Biochemist: Which surface of the target, an EthD domain-containing protein, does this antibody Fv cover?

Target: MTSTRQPQQLYAITIFGYKKEGMDEKEYHDYVSKSHAGHLKALLAKNHIVSYTMQHNTSQTRALLGQIHPGITAEKEADCDMVVQIVFRDIQDYLRVRQDPHWINVVNPDHVNFADGKRTKFVTGWYEIHVTNGLVVSK

Starting design: VH: QVQLVQSGAEVKKPGASVKVSCKAFGYIFTSYFMHWVRQAPGQGLEWVGWIYPQFNTTNYAQKFQGRVTMTRDTSISTAYMELSRLRSDDTAVYYCARVEWLEMAFDIWGQGTMVTVSS VL: DIQMTQSPSSVSASVGDRVTIACRASESIGLGLNWYQQRPGKAPQLLIYAANELESGVPSRFSGSGSGTDFTLTINSLQPEDFATYYCQQSKKTPWTFGGGTKLEIK

Structure prediction before any mutation:
């Protein structure tokens, strides 16, 4: 007896991005949010990607950290400009994205316009949601 | 040591085919695009196409479409470019070159393979 | 196809000089512009990627600038090993295309 159910476990790749040297902070975040994301999001949805999110770390938003942790030192603060998460149930969904002609010819080349690729870091892990849209996830 | 080592020089007659190899050392072969670029004697550089070894996908410049085939053997970290129906104006040094996907630039080049097409 | 126009086609200069080389794209390529050095009988070597990013191991006397359609490679205080041919190349759109080259000769 065989079952072909989709895995319920979620996984993520997390990308720690850095602004290209000399690029204006506002220009960087606007470009990534509008232009870069605009090239990629439909392809992700087509391939059943569960979530595509960006955290924009700006001069203004970094001040929030001092309200959360008064007296925090610079060594405790991560220095990346962007945190991107792509969440999937199956790694093959993300690999199909990476080999799609649109990713290869449009999305991937666009990175040179905003990213300091030498500093970019990646991590993968399994992913859990405990609260979403203000609601506790039961089960 | 990261490097690309290409097969030796070839002399061919018009109408023949040539297959140039490019063996990768010192990095994960499947993680990088491999491009082919040629340079006719005394001339500039001309892009031929690429292969992505992880997925065995290719993209060729239009002028070579139908005459070029790029392949790879991941077990020996080797890319190949085969050019058929050779003409005298195909005489050139053929380079393989690696592209890192975040840089979109040729960061490592093979030493080049001279292909001479003459009657 | 994106045409890359490189000027001058050749330059004579002395050790210690400052040299600039121009590259123009036929349409905007953003920052997708690379520079290569090629010594006689050798493969090209990457100098600058993404318009202004210095490749690892390349001396700081090399710099790149520009965006969109107009780009410049600058070599400050030329050294004997800098006498070579320089190519620009766009990576925005296939087919990837190169400038015609600039030969830098010792005077």
């Amino acid at each position: 007896m065989t079952s072909t159910r989709q895995p319920q476990q979620l996984y993520a790749i997390t990308i720690f991005g850095y602004k290209k040297e000399g690029m204006d902070e506002k220009e960087y975040h606007d470009y990534v949010s509008k232009s870069h994301a605009g090239h990629l999001k439909a392809l992700l949805a087509k391939n059943h990607i569960v979530s595509y999110t960006m955290q924009h770390n700006t001069s203004q938003t970094r001040a929030l950290l001092g309200q959360i942790h008064p007296g925090i030192t610079a060594e405790k603060e991560a220095d990346c400009d962007m945190v991107v998460q792509i969440v999937f149930r199956d790694i093959q969904d993300y690999l199909r994205v990476r080999q799609d002609p649109h990713w290869i010819n449009v999305v991937n080349p666009d990175h040179v316009n905003f990213a300091d690729g030498k500093r970019t870091k990646f991590v993968t892990g399994w992913y859990e949601i405990h609260v979403t849209n203000g609601l506790v996830v039961s089960k | 040591q990261v490097q690309l080592v290409q097969s030796g020089a070839e002399v061919k007659k018009p109408g023949a085919s040539v297959k140039v190899s490019c063996k990768a050392f010192g990095y994960i072969f499947t993680s990088y695009f491999m491009h082919w670029v040629r340079q006719a004697p005394g001339q500039g550089l001309e892009w031929v196409g690429w292969i992505y070894p992880q997925f065995n996908t290719t993209n060729y410049a239009q002028k070579f479409q139908g005459r070029v085939t790029m392949t790879r053997d991941t077990s020996i970290s080797t890319a190949y470019m085969e050019l058929s129906r050779l003409r005298s104006d195909d005489t050139a040094v053929y380079y393989c070159a690696r592209v890192e996907w975040l840089e979109m630039a040729f960061d490592i080049w093979g030493q080049g393979t001279m292909v001479t097409v003459s009657s | 196809d994106i045409q890359m126009t490189q000027s001058p086609s050749s330059v004579s200069a002395s050790v210690g000089d400052r040299v600039t080389i121009a590259c123009r794209a036929s349409e905007s390529i953003g920052l997708g512009l690379n520079w290569y050095q090629q010594r006689p009988g050798k493969a090209p070597q990457l100098l600058i990627y993404a318009a202004n990013e210095l490749e690892s191991g390349v001396p700081s006397r090399f710099s790149g600038s520009g965006s969109g359609t107009d780009f410049t490679l600058t070599i400050n205080s030329l050294q004997p090993e800098d006498f070579a041919t320089y190519y620009c190349q766009q990576s925005k759109k296939t087919p990837w295309t190169f400038g015609g080259g600039t030969k830098l000769e010792i005077k």

Structural biologist: A mostly helical patch from R98 to F122, plus a loop around K20, numbering each chain sequentially, antibody included. I label antibody residues heavy or light. Every structure and outcome here comes from computation, with nothing measured.

Biochemist: What does heavy F55P do?

Structural biologist: Heavy F55, in CDR-H2, rests against target R98 and Q99. The swap is expected to hurt, so the start remains our working design. The variant has no reliable placement on the target. Proline probably cannot cover those long side chains as a flat ring does.

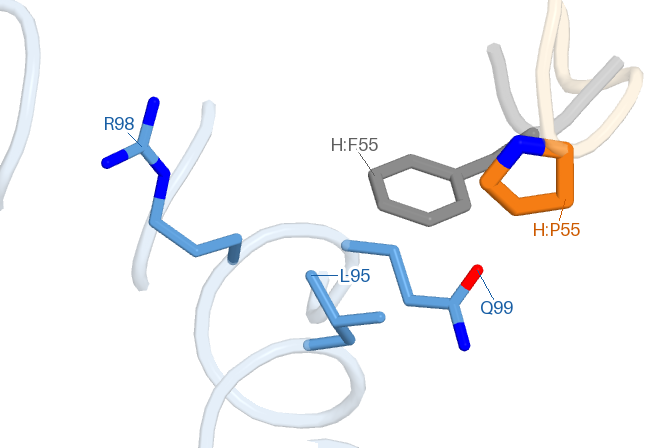
Heavy F55P is overlaid on the earlier pose near target L95, R98 and Q99, with the old side chain gray, the new orange and target residues blue. These views use one predicted model apiece and draw its polar contacts as dashes; the text goes by what most predictions agree on, which may be fewer bonds.

Biochemist: And light G30K?

Structural biologist: This CDR-L1 glycine only grazes target N113. Lysine is expected to help, and it joins the working design. It lies against N113 and hydrogen-bonds to target Y31, so its length and polar tip seem to reach a partner that glycine cannot.

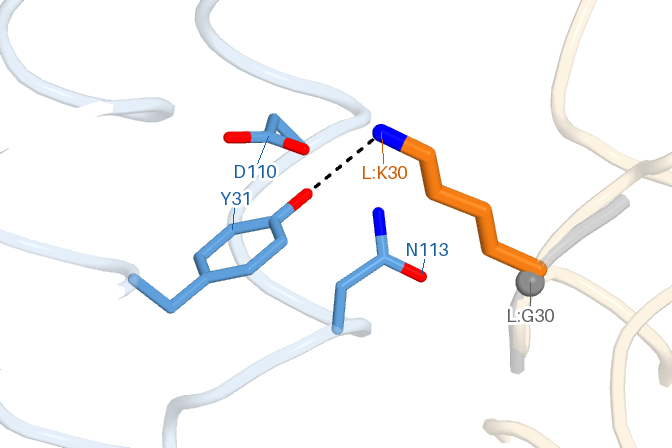
Light G30K is shown with target Y31, D110 and N113.

Biochemist: What about heavy F55P/light S56G?

Structural biologist: Heavy F55 now leans on target Q99, while light S56, in CDR-L2, brushes target K118. The pair is expected to hurt badly, and no dependable binding geometry emerges. Proline is a suspect, given its earlier result, but glycine's share is unknown.

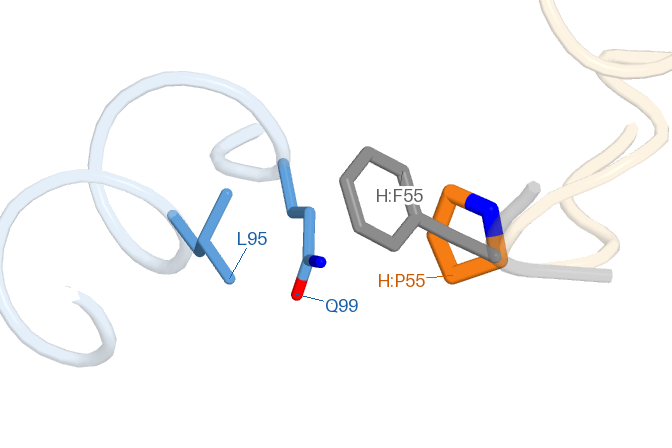
Heavy F55P appears beside target L95 and Q99.

Biochemist: How does heavy W101L fare?

Structural biologist: This CDR-H3 tryptophan spans target R98, W103, N108 and F122. Little change is expected, and tryptophan stays. Leucine keeps the W103 and N108 contacts, and its backbone hydrogen-bonds to N108. Heavy L102 loses target F122, while heavy E103 gains a hydrogen bond to the backbone of target K118. The new bonds may offset the lost packing.

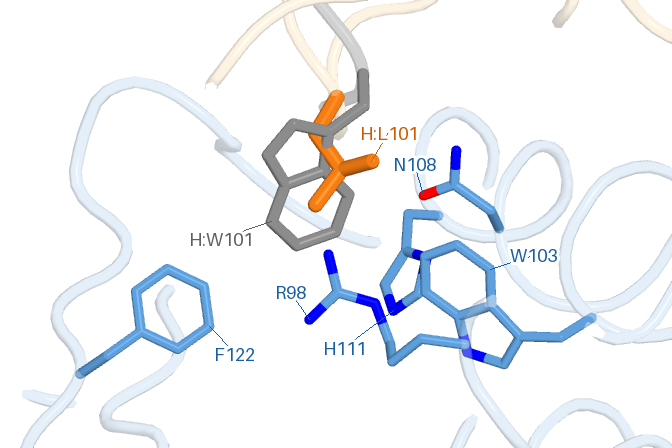
Heavy W101L sits among target R98, W103, N108, H111 and F122.

Biochemist: What happens with light Y49Q/K92Y?

Structural biologist: Light Y49, a framework residue, lies against target K118, and light K92 in CDR-L3 skims target N105 and P109. These swaps are expected to hurt severely, leaving the complex uncertain. Losing the ring beside K118 could matter, as could added bulk in CDR-L3, but neither is isolated.

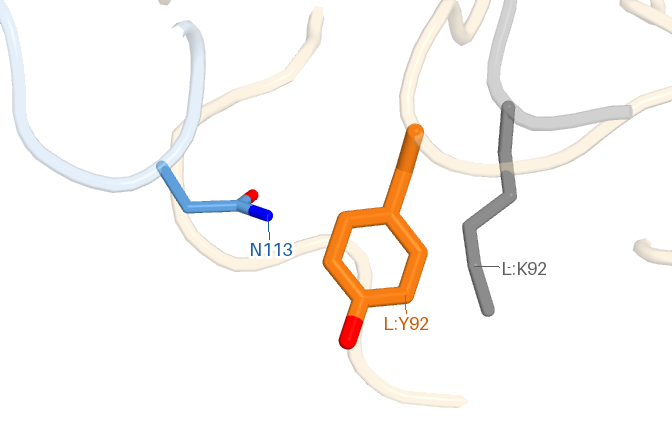
Light K92Y is drawn with target N113.

Biochemist: And heavy Y52F/L102P?

Structural biologist: Heavy Y52, in CDR-H2, just reaches target R98, while heavy L102, in CDR-H3, nestles against target H111, G117 and F122. The combination is expected to hurt greatly, with no trustworthy contacts to read. Proline plausibly removes packing and distorts the loop, though the missing tyrosine hydroxyl may contribute.

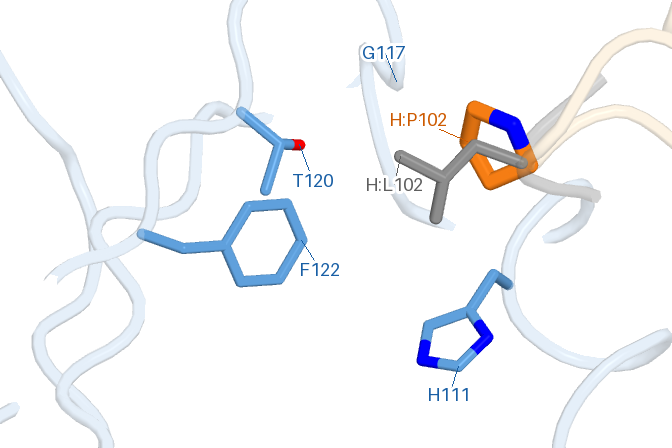
Heavy L102P is overlaid on the earlier pose near target H111, G117, T120 and F122.

Biochemist: What of light G32A/S91F?

Structural biologist: Light G32 has glancing contact with target V112 and N113, as light S91 in CDR-L3 does with target P109. Enlarging both is expected to hurt a great deal. The antibody finds no convincing position, perhaps because there is little room at one or both sites.

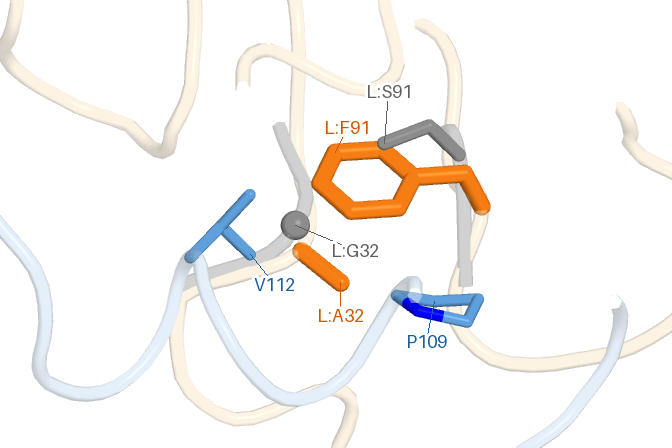
Light G32A/S91F is shown with target P109 and V112.

Biochemist: How about light N52E?

Structural biologist: This CDR-L2 asparagine hydrogen-bonds to target K20. Glutamate is expected to hurt badly, and the docking becomes unreliable. An acid near lysine sounds attractive, but glutamate is longer, cannot donate a side-chain hydrogen bond, and may be repelled by target E21.

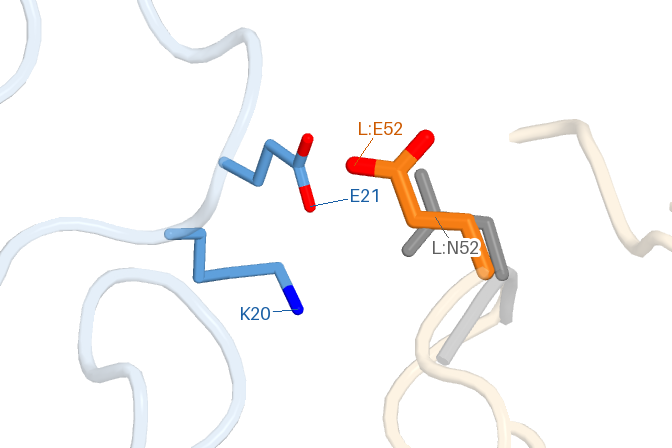
Light N52E appears with target K20 and E21.

Biochemist: And heavy W101T/light G32L?

Structural biologist: The tryptophan covers target R98, W103, N108 and F122, and the glycine grazes target V112 and N113. Together the swaps are expected to hurt sharply, with no clear bound arrangement. Threonine may cover too little, or leucine may crowd CDR-L1.

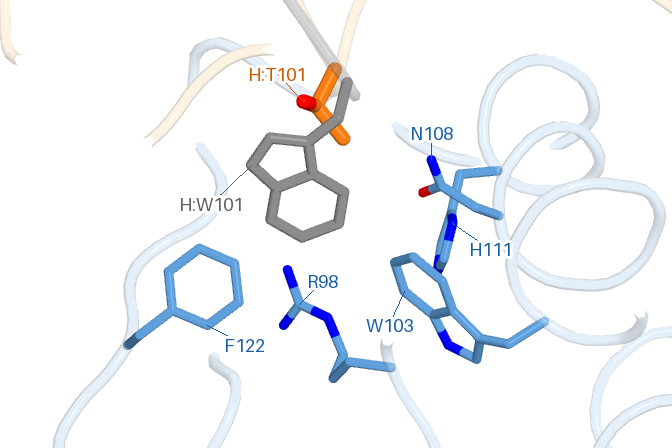
Heavy W101T is overlaid on the earlier pose among target R98, W103, N108, H111 and F122.

Biochemist: What does light Y49W do?

Structural biologist: The tyrosine rests on target K118. Here the swap is expected to help, and the working design takes it. Tryptophan keeps that contact, probably offering the lysine's hydrocarbon stem a broader face. Heavy E103 also settles against K118, and light E53 hydrogen-bonds to the backbone of target E21. Against that, light E53 sits near the like-charged target D116, and heavy F33 loses target I104.

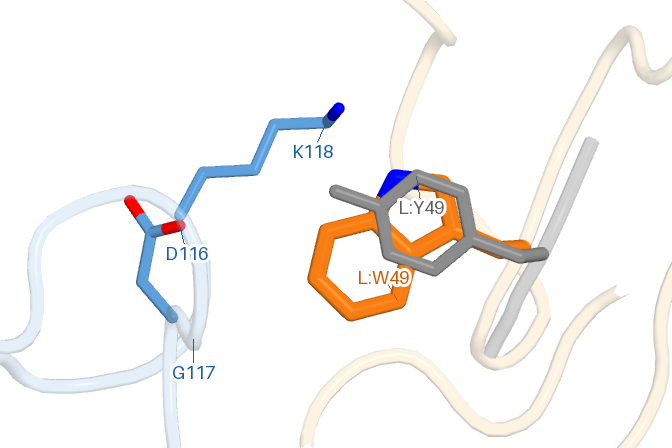
Light Y49W is drawn beside target D116, G117 and K118.

Biochemist: What does light N52E do in this background?

Structural biologist: The asparagine now hydrogen-bonds to both target K20 and the backbone of target E21. Again glutamate is expected to hurt greatly, yielding no credible complex. That suggests this loop suits a short, neutral amide.

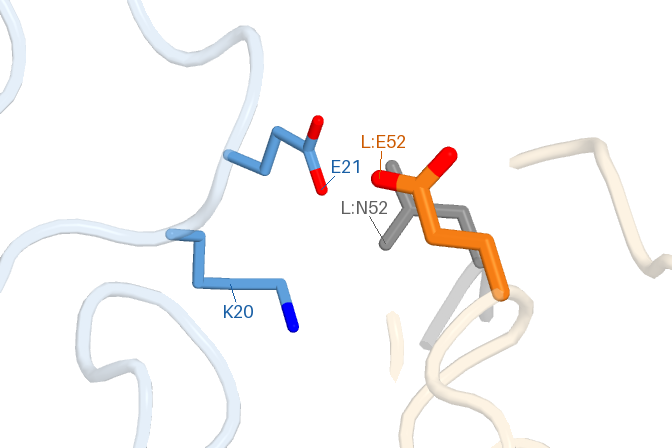
Light N52E is shown next to target K20 and E21.

Biochemist: And heavy T57I/E103I?

Structural biologist: Heavy T57, in CDR-H2, has no consistent target contact, while heavy E103, in CDR-H3, forms a salt bridge with target K118. The pair is expected to help, and both carry forward. Heavy I57 meets target Q99, heavy I103 lies against target G117 and K118, and heavy F33 regains target I104. Added packing apparently outweighs the salt bridge, though neither swap can be credited alone.

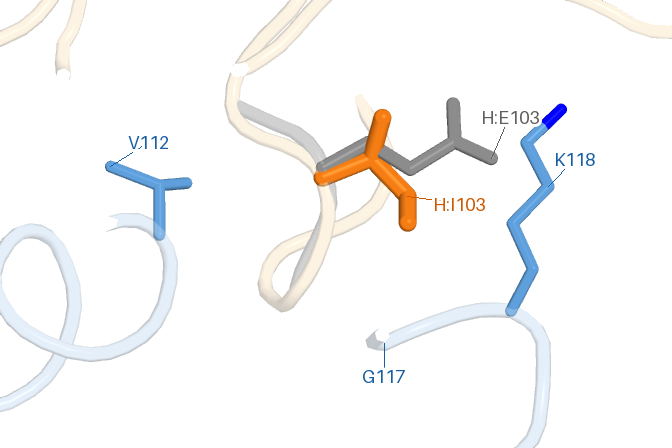
Heavy E103I appears with target V112, G117 and K118.

Biochemist: How does heavy F55H compare?

Structural biologist: The phenylalanine covers target R98 and Q99. Histidine is expected to hurt. It stays against Q99 and adds a hydrogen bond there, but loses R98. As with proline, the likely cost is giving up a broad nonpolar ring.

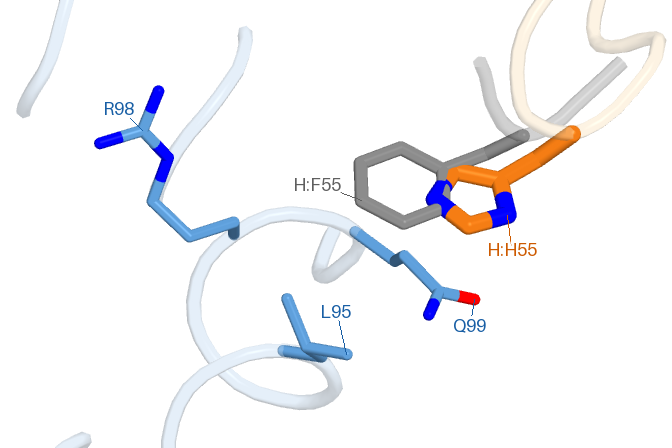
Heavy F55H sits beside target L95, R98 and Q99.

Biochemist: What about light W49R/E53W?

Structural biologist: Light W49 contacts target D116 and K118. Light E53, in CDR-L2, makes a salt bridge to target K20 and bonds to the backbone of target E21. Replacing both is expected to hurt. Arginine scarcely reaches K118, and the new tryptophan covers K20, E21 and D116 without those polar bonds. Light N52 also loses its bond to E21, while heavy W101 and L102 lose target H111 and F122, respectively. Either swap could be responsible.

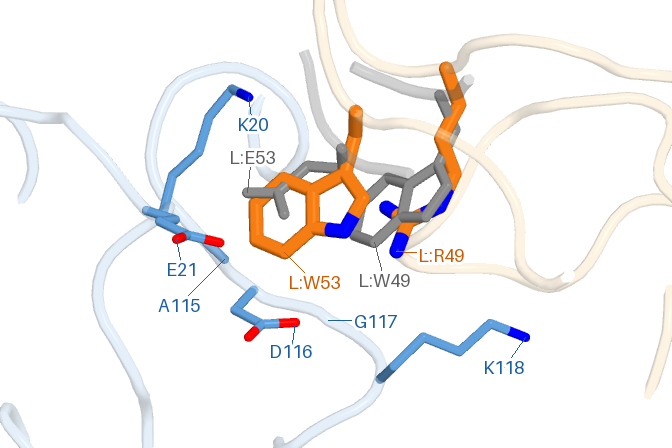
Light W49R/E53W is drawn with target K20, E21, D116 and K118.

Biochemist: And light K30I?

Structural biologist: The lysine touches target N113 and hydrogen-bonds to target Y31. This swap is expected to hurt. Isoleucine retains only the N113 contact, which suggests that the bond to Y31 is much of lysine's value.

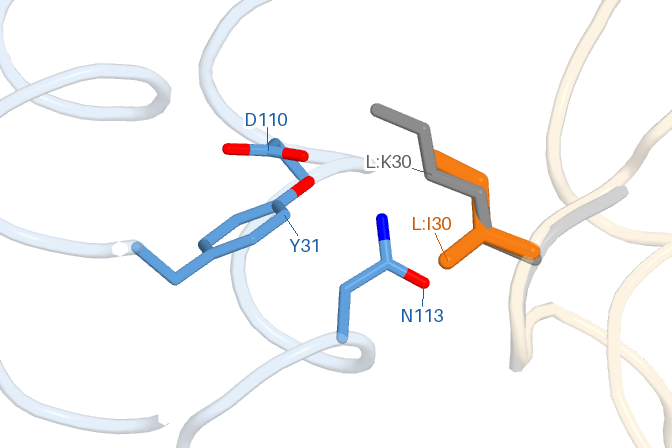
Light K30I appears near target Y31, D110 and N113.

Biochemist: What happens with heavy W101Y?

Structural biologist: The tryptophan now contacts target R98, W103, N108, H111 and F122. Tyrosine is expected to be about neutral, so the working design stands. It keeps the first three, and its backbone hydrogen-bonds to N108. Heavy Y52 gains a hydrogen bond to target R98 and heavy F55 reaches target L95, possibly compensating for the smaller ring.

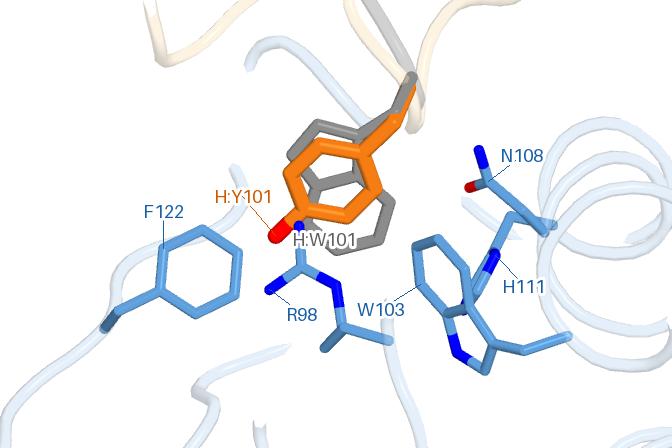
Heavy W101Y is shown among target R98, W103, N108, H111 and F122.

Biochemist: Which design comes out best overall?

Structural biologist: The one carrying light G30K/Y49W and heavy T57I/E103I. It is predicted to bind far better than the start, with a confidently modelled interface.

Its sequence: VH: QVQLVQSGAEVKKPGASVKVSCKAFGYIFTSYFMHWVRQAPGQGLEWVGWIYPQFNITNYAQKFQGRVTMTRDTSISTAYMELSRLRSDDTAVYYCARVEWLIMAFDIWGQGTMVTVSS VL: DIQMTQSPSSVSASVGDRVTIACRASESIKLGLNWYQQRPGKAPQLLIWAANELESGVPSRFSGSGSGTDFTLTINSLQPEDFATYYCQQSKKTPWTFGGGTKLEIK

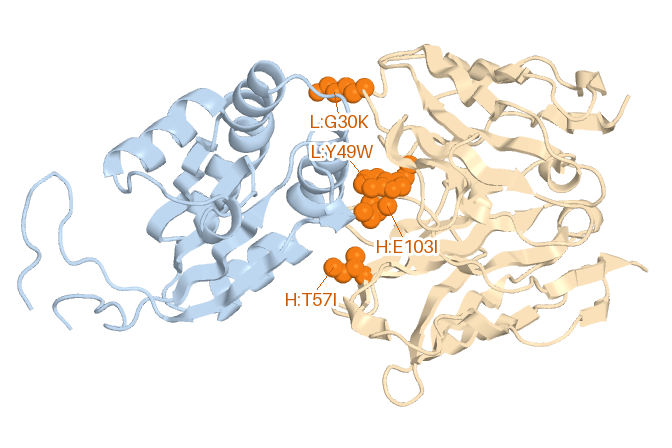
The whole final complex has the target pale blue, the binder pale orange and side chains that differ from the start as orange spheres.

Biochemist: So what does this target want from a binder?

Structural biologist: The predictions favor nonpolar packing from the heavy chain: heavy F33 and W50 on target I104, heavy F55 and I57 around target Q99, and heavy L102, I103 and M104 across the target's P109 to F122 stretch. Heavy position 101 accepts tryptophan, tyrosine or leucine about equally.

From the light chain they favor a broad ring at 49 against target K118, a lysine at 30 reaching target Y31, and an asparagine at 52 and glutamate at 53 bonding to the target's K20 loop.

They disfavor proline or histidine at heavy 55, isoleucine at light 30 and especially glutamate at light 52. Proline at heavy 102, glutamine or arginine at light 49, and larger residues at light 32 and 91 also look risky, though that evidence comes only from paired swaps.